# An antibody Fv at the surface of Omega-protein

The starting design was an antibody Fv that sat across the strands and adjoining loops of Omega-protein from Enterobacteriaceae. All structures were modelled, so every effect on binding is a prediction rather than a measurement.

Target sequence: MRKIRCLFVLRDGAAGVFLAANTFPKSRETRAPLVEELLSLPRPSAGKNCVILADAPQQDPEGNKTMVRFSRKTKQQYVSSEKDGKATGWSAFYVDGKWVEGKK

Starting design: VH: EVQLVESGAEVKKPGSSVKVSCKASGDTSHMVIISWVRQAPGQGLEWMGGILTVIDKPNYAQKFQGRVTITADESTSTAYMELSSLRSEDTAVYYCARSRDDDIWDKDRDVDDYVWGQGTTVTVSS VL: QSALTQPASVSGSLGQSVTISCTGSSSVIGDWSVVSWYQQHPGKAPNLMIYDSNRASGVSNRFSGSKSGNTASLTISGLQAEDEADYYCSSYLGRVRLVFGGGTKLTVL

Predicted structure:
């Protein structure tokens, strides 16, 4: 049985809220969290971004799970969904204190 | 393959406004950024503003705040830049440029296909 | 002054290599920054050459980009006459804000 080598913890850093290997920065492996993981994993200290992101839709209208994304061009986090490992084209953004769906 | 076609050249009087269009063809991407960049004769590239079309959210360079309006019309795949209170130093070539959002975990992301329109020459005669 | 600093000009002989630098503060060029390089021939729109150290589609492998600390570099090897052009770097500052370097005129001798 393969031993799990990379345990992930939530961090709130320059790329916003993300999952990082528990040995970061020795291991720089990272991934996007599911919105549901923001509710179940230990949060970084008083991270305002984590609270905002945890309130995002956990599913798209078709029931696919949502995940946190980070745009390097806007330097903002948003949420999107995948189906079978592929982007669905659905997204939502935090605008003026509310989560709103992105246009198609 | 994405192409951007801008509206034709314009000759304007000082104090007037100009509205340049930028029509994208072949682009079905969801997370599109349209940037507006101008270049005065013999000068470098100057960012004026841009829009993340999926949320219809423009941002402007401070220099142009109050004079520039950037919009996008999803139904026609066309973005617009309007510059008001024109003066002679606004004489330039105005480019639109398109890129996709760069999400660091996007598994389907290819290398960015940043594309420029052919440019729109705006001449402001004094 | 631009938030990105490039040399005003560089030159190189046919077949040689040149490197064009692009330097900014950590807020302009740092971790997660997307630095791009554009080539512009006279009278033409800029063309993307390098996006985040990757060559754009159809760009010769003579062009390469790198980033170290607060400096991005464009290296052109095997210089050819058609490489004579203006070169601009750019970086996103967030909120779709884009900054350009002042441009570098490459002369091929």
């Amino acid at each position: 049985m393969r031993k799990i080598r990379c345990l992930f913890v939530l961090r709130d850093g320059a790329a916003g809220v993300f999952l990082a290997a528990n040995t970061f920065p020795k291991s720089r492996e990272t991934r996007a969290p599911l919105v549901e993981e923001l509710l179940s994993l230990p949060r970084p200290s008083a991270g305002k971004n984590c609270v905002i992101l945890a309130d995002a839709p956990q599913q798209d209208p078709e029931g696919n799970k949502t995940m946190v994304r980070f745009s390097r061009k806007t330097k903002q986090q948003y949420v999107s969904s995948e189906k079978d490992g592929k982007a669905t084209g659905w997204s939502a953004f935090y605008v003026d204190g509310k989560w709103v769906e992105g246009k198609k | 393959e994405v192409q951007l076609v801008e509206s034709g050249a314009e000759v304007k009087k000082p104090g007037s406004s100009v509205k340049v269009s930028c029509k994208a063809s072949g682009d079905t991407s969801h997370m599109v950024i349209i940037s507006w960049v101008r270049q005065a004769p013999g000068q470098g590239l100057e960012w004026m503003g841009g829009i993340l079309t999926v949320i219809d959210k423009p941002n402007y360079a401070q220099k142009f705040q109050g004079r520039v309006t950037i919009t996008a019309d999803e139904s026609t795949s066309t973005a617009y830049m309007e510059l008001s209170s024109l003066r002679s130093e606004d004489t330039a070539v105005y480019y639109c440029a398109r890129s996709r959002d760069d999400d660091i975990w996007d598994k389907d992301r290819d290398v960015d296909d940043y594309v420029w329109g052919q440019g729109t020459t705006v001449t402001v005669s004094s | 002054q631009s938030a990105l600093t490039q040399p005003a000009s560089v030159s190189g002989s046919l077949g040689q290599s040149v490197t064009i630098s692009c330097t900014g503060s950590s807020s302009v060029i740092g971790d997660w920054s997307v630095v791009s390089w554009y080539q512009q021939h006279p009278g033409k729109a800029p063309n993307l050459m390098i996006y985040d150290s990757n060559r754009a589609s159809g760009v010769s492998n003579r062009f390469s980009g790198s980033k170290s600390g607060n400096t991005a570099s464009l290296t052109i090897s095997g210089l050819q006459a058609e490489d004579e052009a203006d070169y601009y770097c750019s970086s996103y500052l967030g909120r779709v804000r884009l900054v350009f370097g002042g441009g570098t005129k490459l002369t091929v001798l």

Binder residues are marked HC (heavy chain) or LC (light chain) and numbered sequentially along each chain. Residues without a chain label belong to the target.

CDR-H3 ran along a basic stretch of the target, where HC Asp103, HC Asp102 and HC Asp112 formed salt bridges with Arg69, Arg72 and Lys73, respectively. HC Ile104 and HC Trp105 added nonpolar contacts, while CDR-H1 and CDR-H2 gathered around target Phe93. The light chain flanked Arg72 and Lys73.

## HC D56S/R100H

The HC D56S/R100H variant scored far below the starting design. HC Asp56 in CDR-H2 had formed a salt bridge with Lys103, and HC Arg100 in CDR-H3 a backbone hydrogen bond with Lys73. The variant could not be placed reliably on the target, so its contacts offered no explanation.

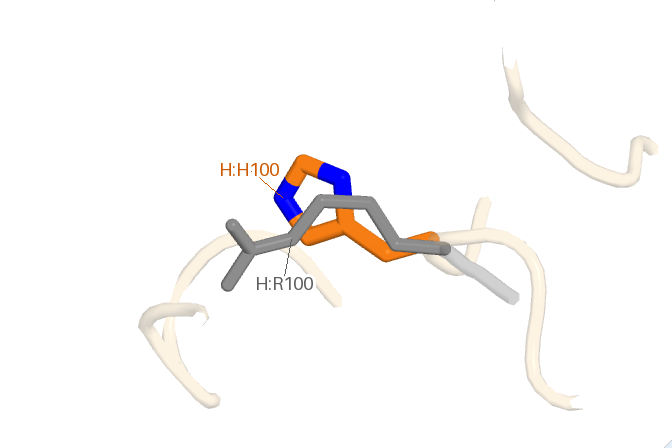
HC R100H is laid onto the earlier design's pose, with the old side chain gray and the new one orange; target residues, blue elsewhere, are too distant to be drawn. Only one of the repeated predictions is pictured each time, with dashes for its possible hydrogen bonds; a bond that most other predictions lack is treated as absent in the text.

## HC H30N/LC V96T

The calculation strongly disfavored HC H30N/LC V96T. In CDR-H1, HC His30 had hydrogen-bonded to Ser91 and the backbones of Gly89 and Lys103, while LC Val96 in CDR-L3 had shared a backbone hydrogen bond with Lys73. No dependable binding geometry emerged, and neither substitution could be singled out. The starting design was retained.

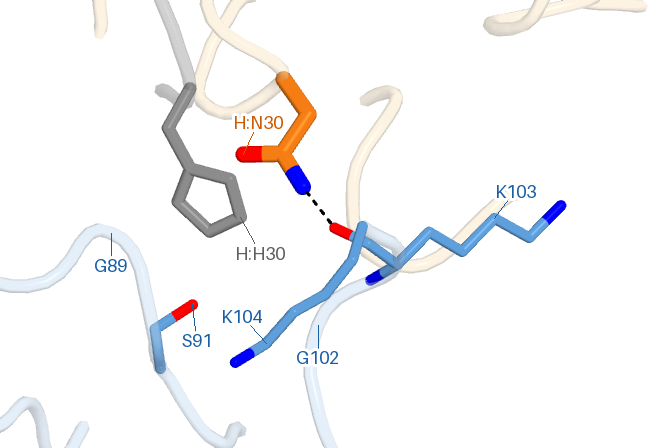
HC H30N is shown with target Gly89, Ser91 and Lys103.

## HC K57Y

Predicted affinity increased with HC K57Y, which became the working design. The lysine in CDR-H2 had made no lasting contact, whereas the tyrosine rested against Val95. An aromatic ring can cover a small hydrophobic side chain, and this probably outweighed the loss of the neighboring salt bridge between HC Asp56 and Lys103.

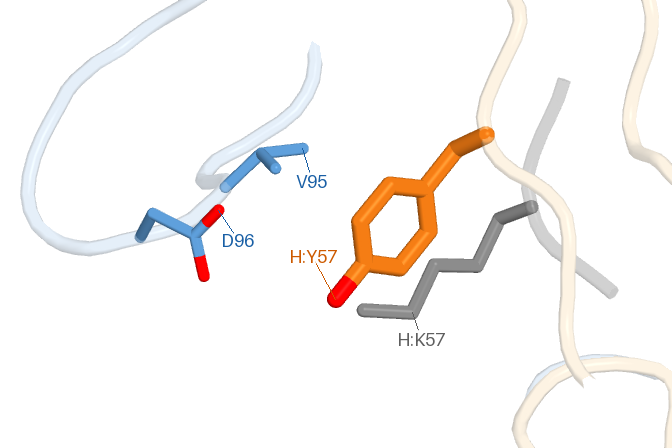
HC K57Y is shown beside target Val95 and Asp96.

## HC D112M/LC V34E

The modelled interaction got weaker with HC D112M/LC V34E, and the pair was dropped. Methionine in CDR-H3 gave up the salt bridge to Lys73 and found no stable partner. In CDR-L1, glutamate exchanged the valine's contact with Arg72 for its own bridge to Lys73. Other salt bridges appeared, but HC Ser99 lost its hydrogen bond to Lys73 and HC Asp102 its packing against Arg72 and Lys73. New charge pairs apparently did not compensate for the disturbed fit.

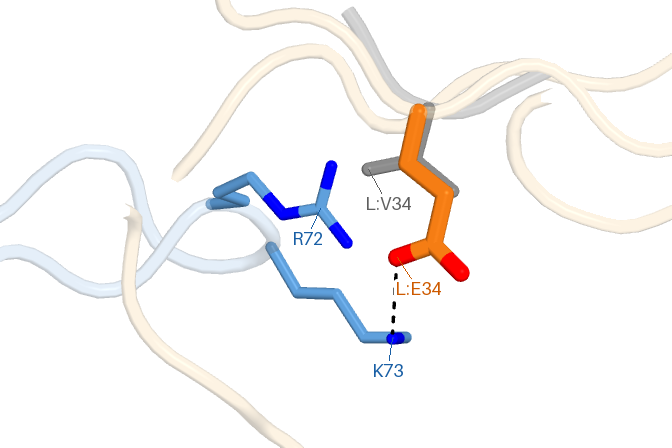
LC V34E is shown with target Arg72 and Lys73.

## HC I104N

HC I104N was far inferior to the working design by the score. The CDR-H3 isoleucine had lain against Phe70 and Arg72 while hydrogen-bonding to Phe70, backbone to backbone. Asparagine only grazed Phe70, and the adjacent HC Asp103 also lost its hydrogen bond to that residue. Because asparagine is similar in size but polar, the result suggested that nonpolar packing helped hold this segment against the target strand.

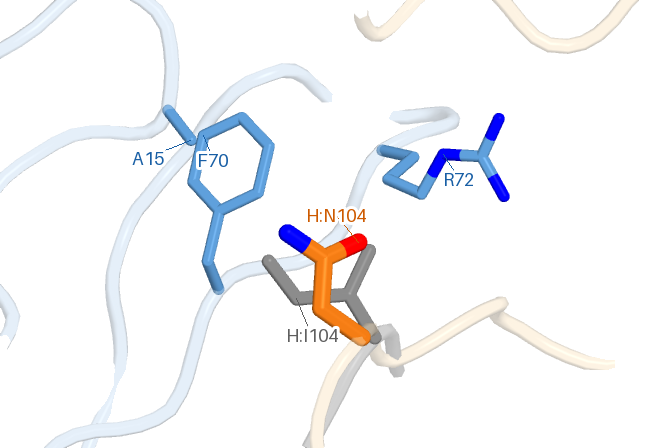
HC I104N is shown among target Ala15, Phe70 and Arg72.

## HC W105L/LC Y92F

Predicted affinity decreased sharply with HC W105L/LC Y92F. The CDR-H3 tryptophan had spanned Phe18, Thr30, Arg31, Ala32 and Arg69, and leucine no longer reached Phe18 or Arg69. In CDR-L3, phenylalanine preserved the tyrosine's contact with Lys73. Loss of the broad indole ring was the likelier cause, although the pairing left that unproven.

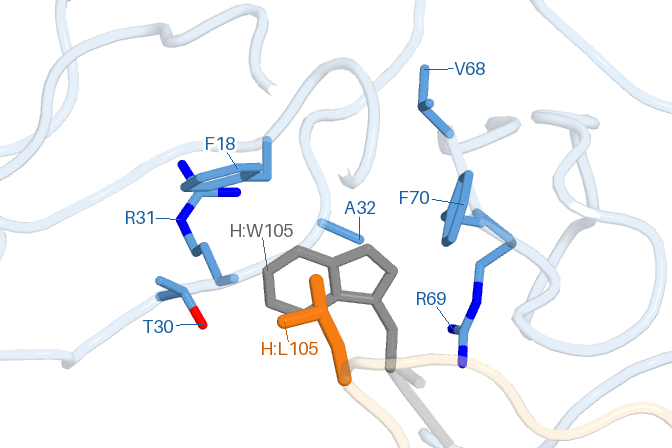
HC W105L is shown with target Phe18, Thr30, Arg31, Ala32 and Arg69.

## HC H30N/LC R95W

HC H30N/LC R95W was favored by the calculation, and both substitutions entered the working design. The CDR-L3 tryptophan kept the arginine's backbone hydrogen bond with Thr74 and added packing against Gln76, Phe93 and Val95. HC Asn30 only brushed Gly89, where the histidine had packed. Elsewhere, HC Ile55 reached Val100 and HC Asp101 hydrogen-bonded to Tyr78. Covering a largely hydrophobic patch with an indole plausibly drove the gain, but neither substitution was tested alone.

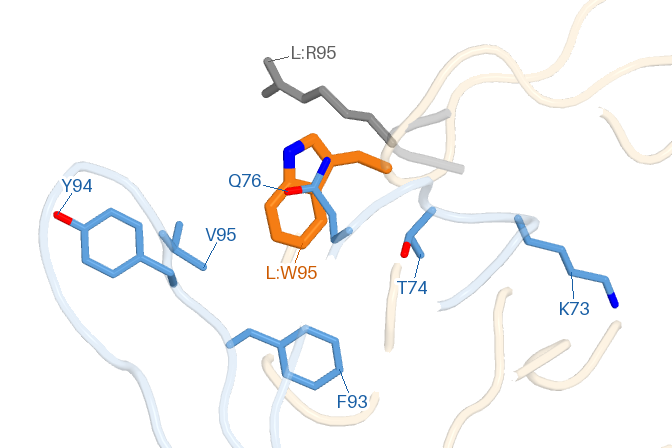
LC R95W is shown with target Thr74, Gln76, Phe93 and Val95.

## HC D102Y

HC D102Y scored about level with the working design and was not adopted. Tyrosine at this CDR-H3 position retained the backbone hydrogen bond and packing with Arg72, but gave up the salt bridge and the contact with Lys73. The charge therefore seemed dispensable, perhaps because the main chain still held and neighboring residues found new contacts.

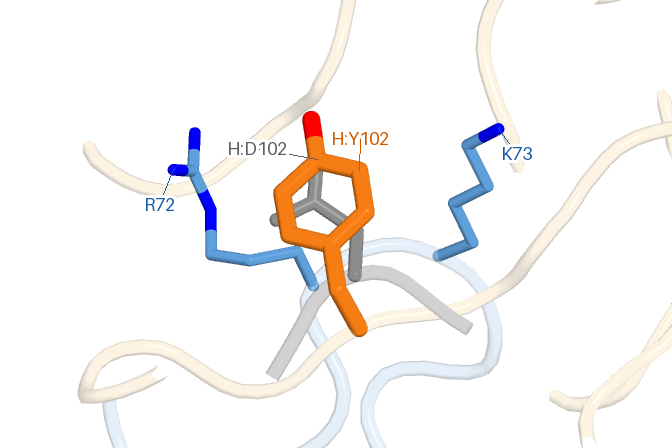
HC D102Y is shown beside target Arg72 and Lys73.

## HC S99K/I104Y

With HC S99K/I104Y, both in CDR-H3, the modelled interaction got much weaker. Lysine pressed against Lys73, which the serine had scarcely reached, and tyrosine kept the isoleucine's contacts while adding Ala15. However, a salt bridge that HC Asp113 had by then formed with Lys73 disappeared, as did the hydrogen bond from HC Asp101 to Tyr78. Repulsion between the lysines or the ring's bulk may have offset the added packing.

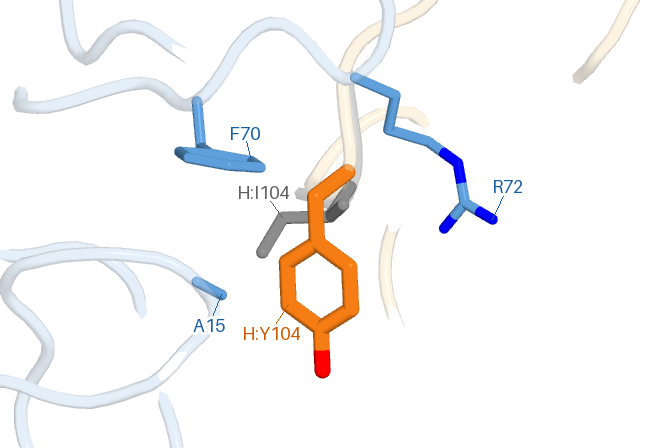
HC I104Y is shown with target Ala15, Phe70 and Arg72.

## HC I104V/LC W32Q

Predicted affinity was essentially unchanged by HC I104V/LC W32Q, so the working design stood. Valine, branched and nonpolar like isoleucine, preserved the contacts with Phe70 and Arg72. In CDR-L1, glutamine kept the tryptophan's contact with Ala14 but not those with Ala15 and Arg72. Unless opposing effects cancelled, both positions tolerated a smaller side chain.

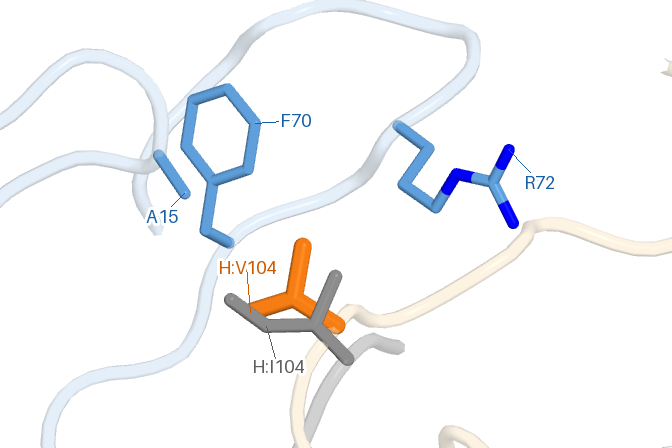
HC I104V is shown near target Ala15, Phe70 and Arg72.

## HC D103S

The HC D103S variant scored below the working design. Serine still hydrogen-bonded to the Phe70 backbone but lost the aspartate's salt bridge and packing with Arg69, and HC Asp102 stopped packing against Arg72. A short, neutral hydroxyl apparently could not replace a carboxylate beside Arg69, so adjacent CDR-H3 aspartates seemed to differ in importance.

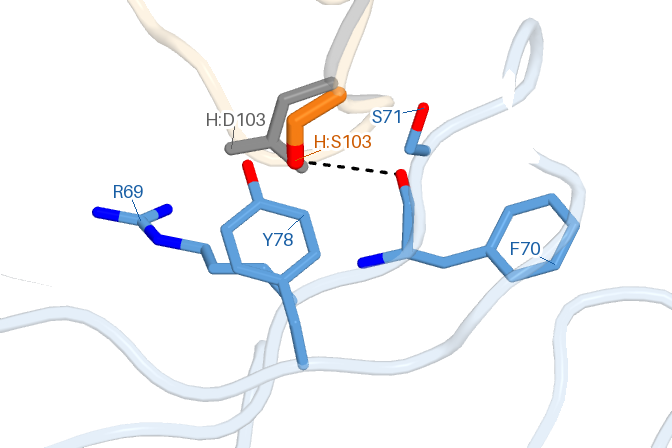
HC D103S is shown with target Arg69, Phe70, Ser71 and Tyr78.

## LC Y51W/W95Y

LC Y51W/W95Y was heavily disfavored by the calculation. The framework residue LC Tyr51 had leaned on Lys73, whereas tryptophan there made no persistent contact. LC Tyr95 stayed against Thr74 and Gln76 but fell short of Phe93 and Val95. Both exchanges preserved aromatic character yet removed packing, which suggested that ring size and shape mattered.

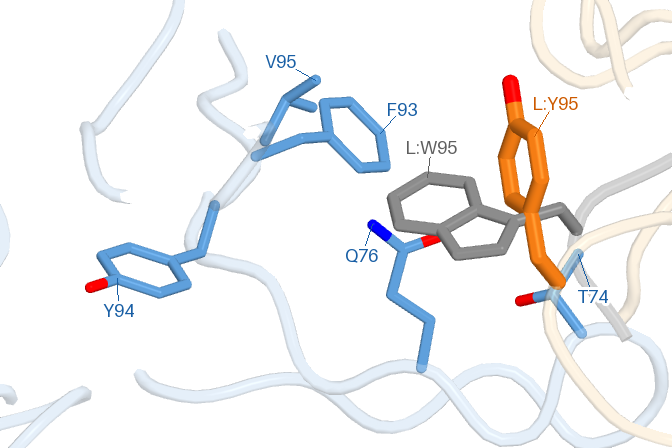
LC W95Y is shown with target Thr74, Gln76, Phe93 and Val95.

## HC I104W/LC Y51K

By the score, HC I104W/LC Y51K was far inferior to the working design. The original side chains had packed against Phe70 and Arg72 and against Lys73, respectively. The variant's placement was too uncertain for new contacts to be read, so crowding by the indole and repulsion of the lysine remained conjectures.

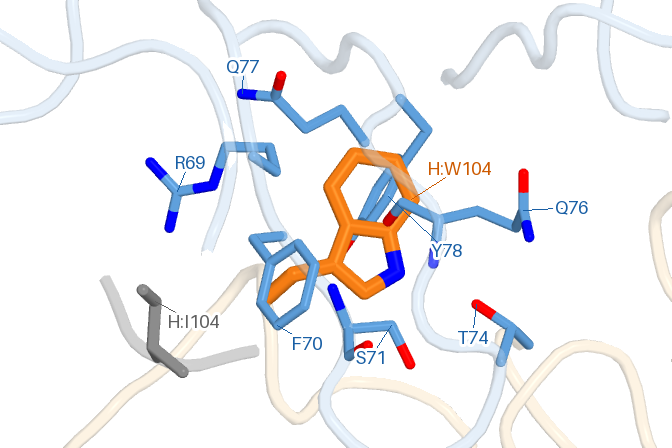
HC I104W is laid onto the earlier design's pose, near target Arg69, Phe70, Ser71 and Tyr78.

## HC D56E/Y57V

Predicted affinity decreased with HC D56E/Y57V in CDR-H2. The longer glutamate formed a salt bridge with Lys103, which the aspartate had hardly reached, while valine kept only a trace of the tyrosine's contact with Val95. As with HC K57Y, covering Val95 appeared to be worth more than pairing with Lys103, whose loop position may leave its charge well solvated.

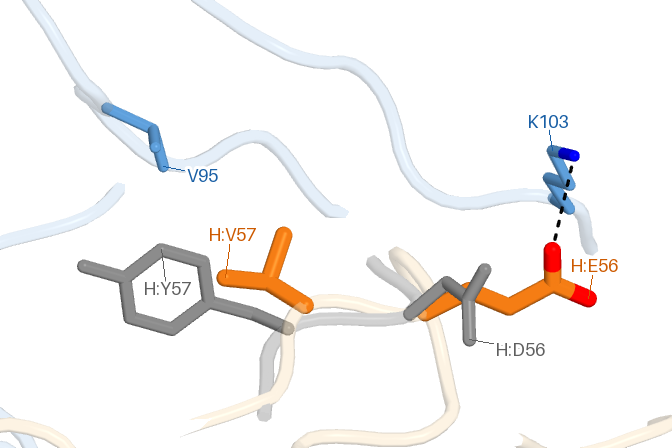
HC D56E/Y57V is shown with target Val95 and Lys103.

## HC L52V/LC W95Y

HC L52V/LC W95Y scored far below the working design. Shortening the CDR-H2 leucine removed its contact with Phe93. LC Tyr95 retained the backbone hydrogen bond with Thr74 but none of the tryptophan's packing, and HC Met31 slipped off Tyr78. Withdrawal of both chains from Phe93 was a plausible cause, with each substitution's share unknown.

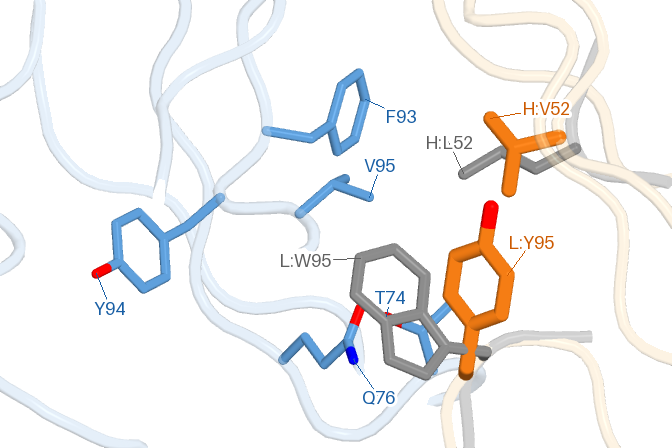
LC W95Y and HC L52V are shown with target Gln76, Phe93 and Val95.

## HC V54L/LC W95N

The calculation disfavored HC V54L/LC W95N. The CDR-H2 valine had fitted against Phe93 and Gly102 and shared a backbone hydrogen bond with Lys103, whereas leucine only skimmed the surface. LC Asn95 kept the bond with Thr74 and hydrogen-bonded to Gln76, but left Phe93 and Val95. The polar contact seemingly did not repay the lost hydrophobic ones.

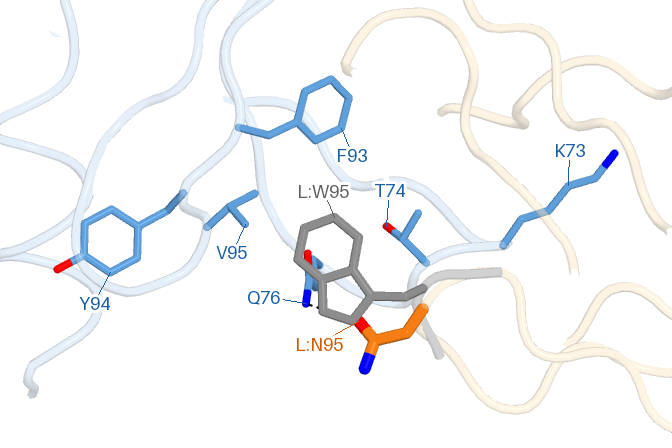
LC W95N is shown near target Thr74, Gln76, Phe93 and Val95.

## HC M31I/LC W32Q

The modelled interaction got stronger with HC M31I/LC W32Q, which became the working design. Isoleucine in CDR-H1 met Tyr78 and Phe93 as methionine had, and HC Asp101 gained packing against Tyr78. LC Gln32 held none of the tryptophan's contacts with Ala14, Ala15 and Arg72. The contacts did not readily explain the gain, although the less flexible isoleucine may have suited the aromatic surface.

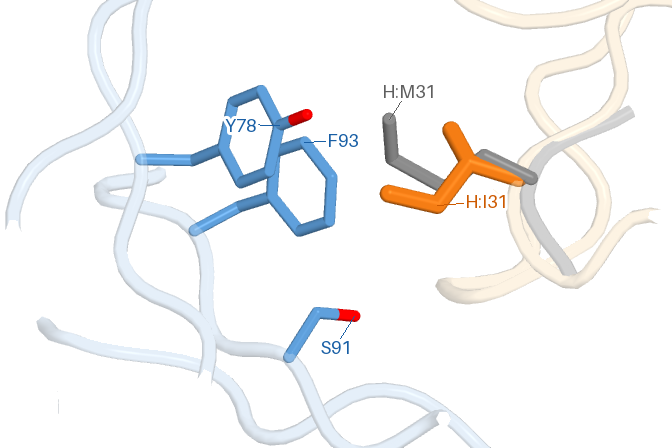
HC M31I is shown with target Tyr78, Ser91 and Phe93.

## HC W105L/LC Q32Y

Predicted affinity decreased steeply with HC W105L/LC Q32Y, and the pair was discarded. Of the tryptophan's broad footprint, leucine retained only Ala32. LC Tyr32 reached Ala14 and Ala15, which the glutamine had not. Both variants containing HC W105L thus fell far behind, which implicated the missing indole without isolating it.

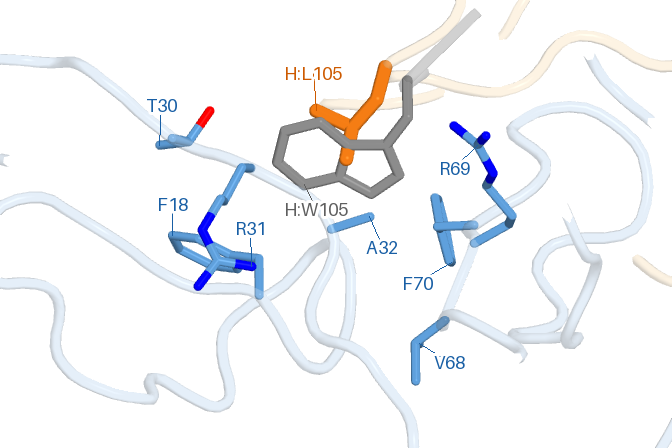
HC W105L is shown among target Phe18, Thr30, Arg31, Ala32 and Arg69.

## The final design and the target's preferences

The best design overall carried HC H30N/M31I/K57Y and LC W32Q/R95W. It scored far above the starting design, and its interface was predicted with confidence.

Final design: VH: EVQLVESGAEVKKPGSSVKVSCKASGDTSNIVIISWVRQAPGQGLEWMGGILTVIDYPNYAQKFQGRVTITADESTSTAYMELSSLRSEDTAVYYCARSRDDDIWDKDRDVDDYVWGQGTTVTVSS VL: QSALTQPASVSGSLGQSVTISCTGSSSVIGDQSVVSWYQQHPGKAPNLMIYDSNRASGVSNRFSGSKSGNTASLTISGLQAEDEADYYCSSYLGWVRLVFGGGTKLTVL

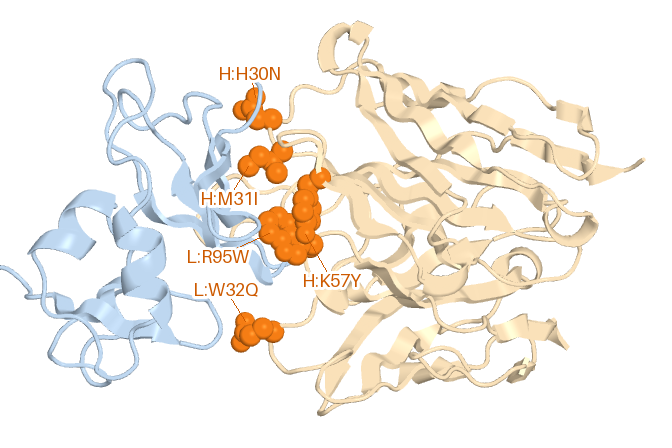
The final complex is shown with the target pale blue, the binder pale orange and the side chains that differ from the start as orange spheres.

The predictions favored a CDR-H3 whose backbone paired with target Phe70 and Arg72. That segment did best with an aspartate at HC 103 facing Arg69, a compact branched side chain (isoleucine or valine) at HC 104, and a tryptophan at HC 105 reaching Phe18 and the Thr30 to Ala32 loop. Acidic and aromatic residues, including HC Asp113, LC Asp52 and LC Tyr51, surrounded Arg72 and Lys73, although the charge at HC 102 was replaceable and LC 32 needed no aromatic ring.

The predicted gains accompanied changes around Tyr78, Phe93 and Val95. There the calculation favored tyrosine at HC 57 and designs with tryptophan at LC 95, supported by the aliphatic HC Ile31, HC Leu52, HC Val54 and HC Ile55.

The predictions argued most directly against asparagine at HC 104 and serine at HC 103. Paired substitutions also cautioned against large rings at HC 104, smaller residues at HC 105 or LC 95, added positive charge near Lys73, and giving up close nonpolar packing for a new salt bridge.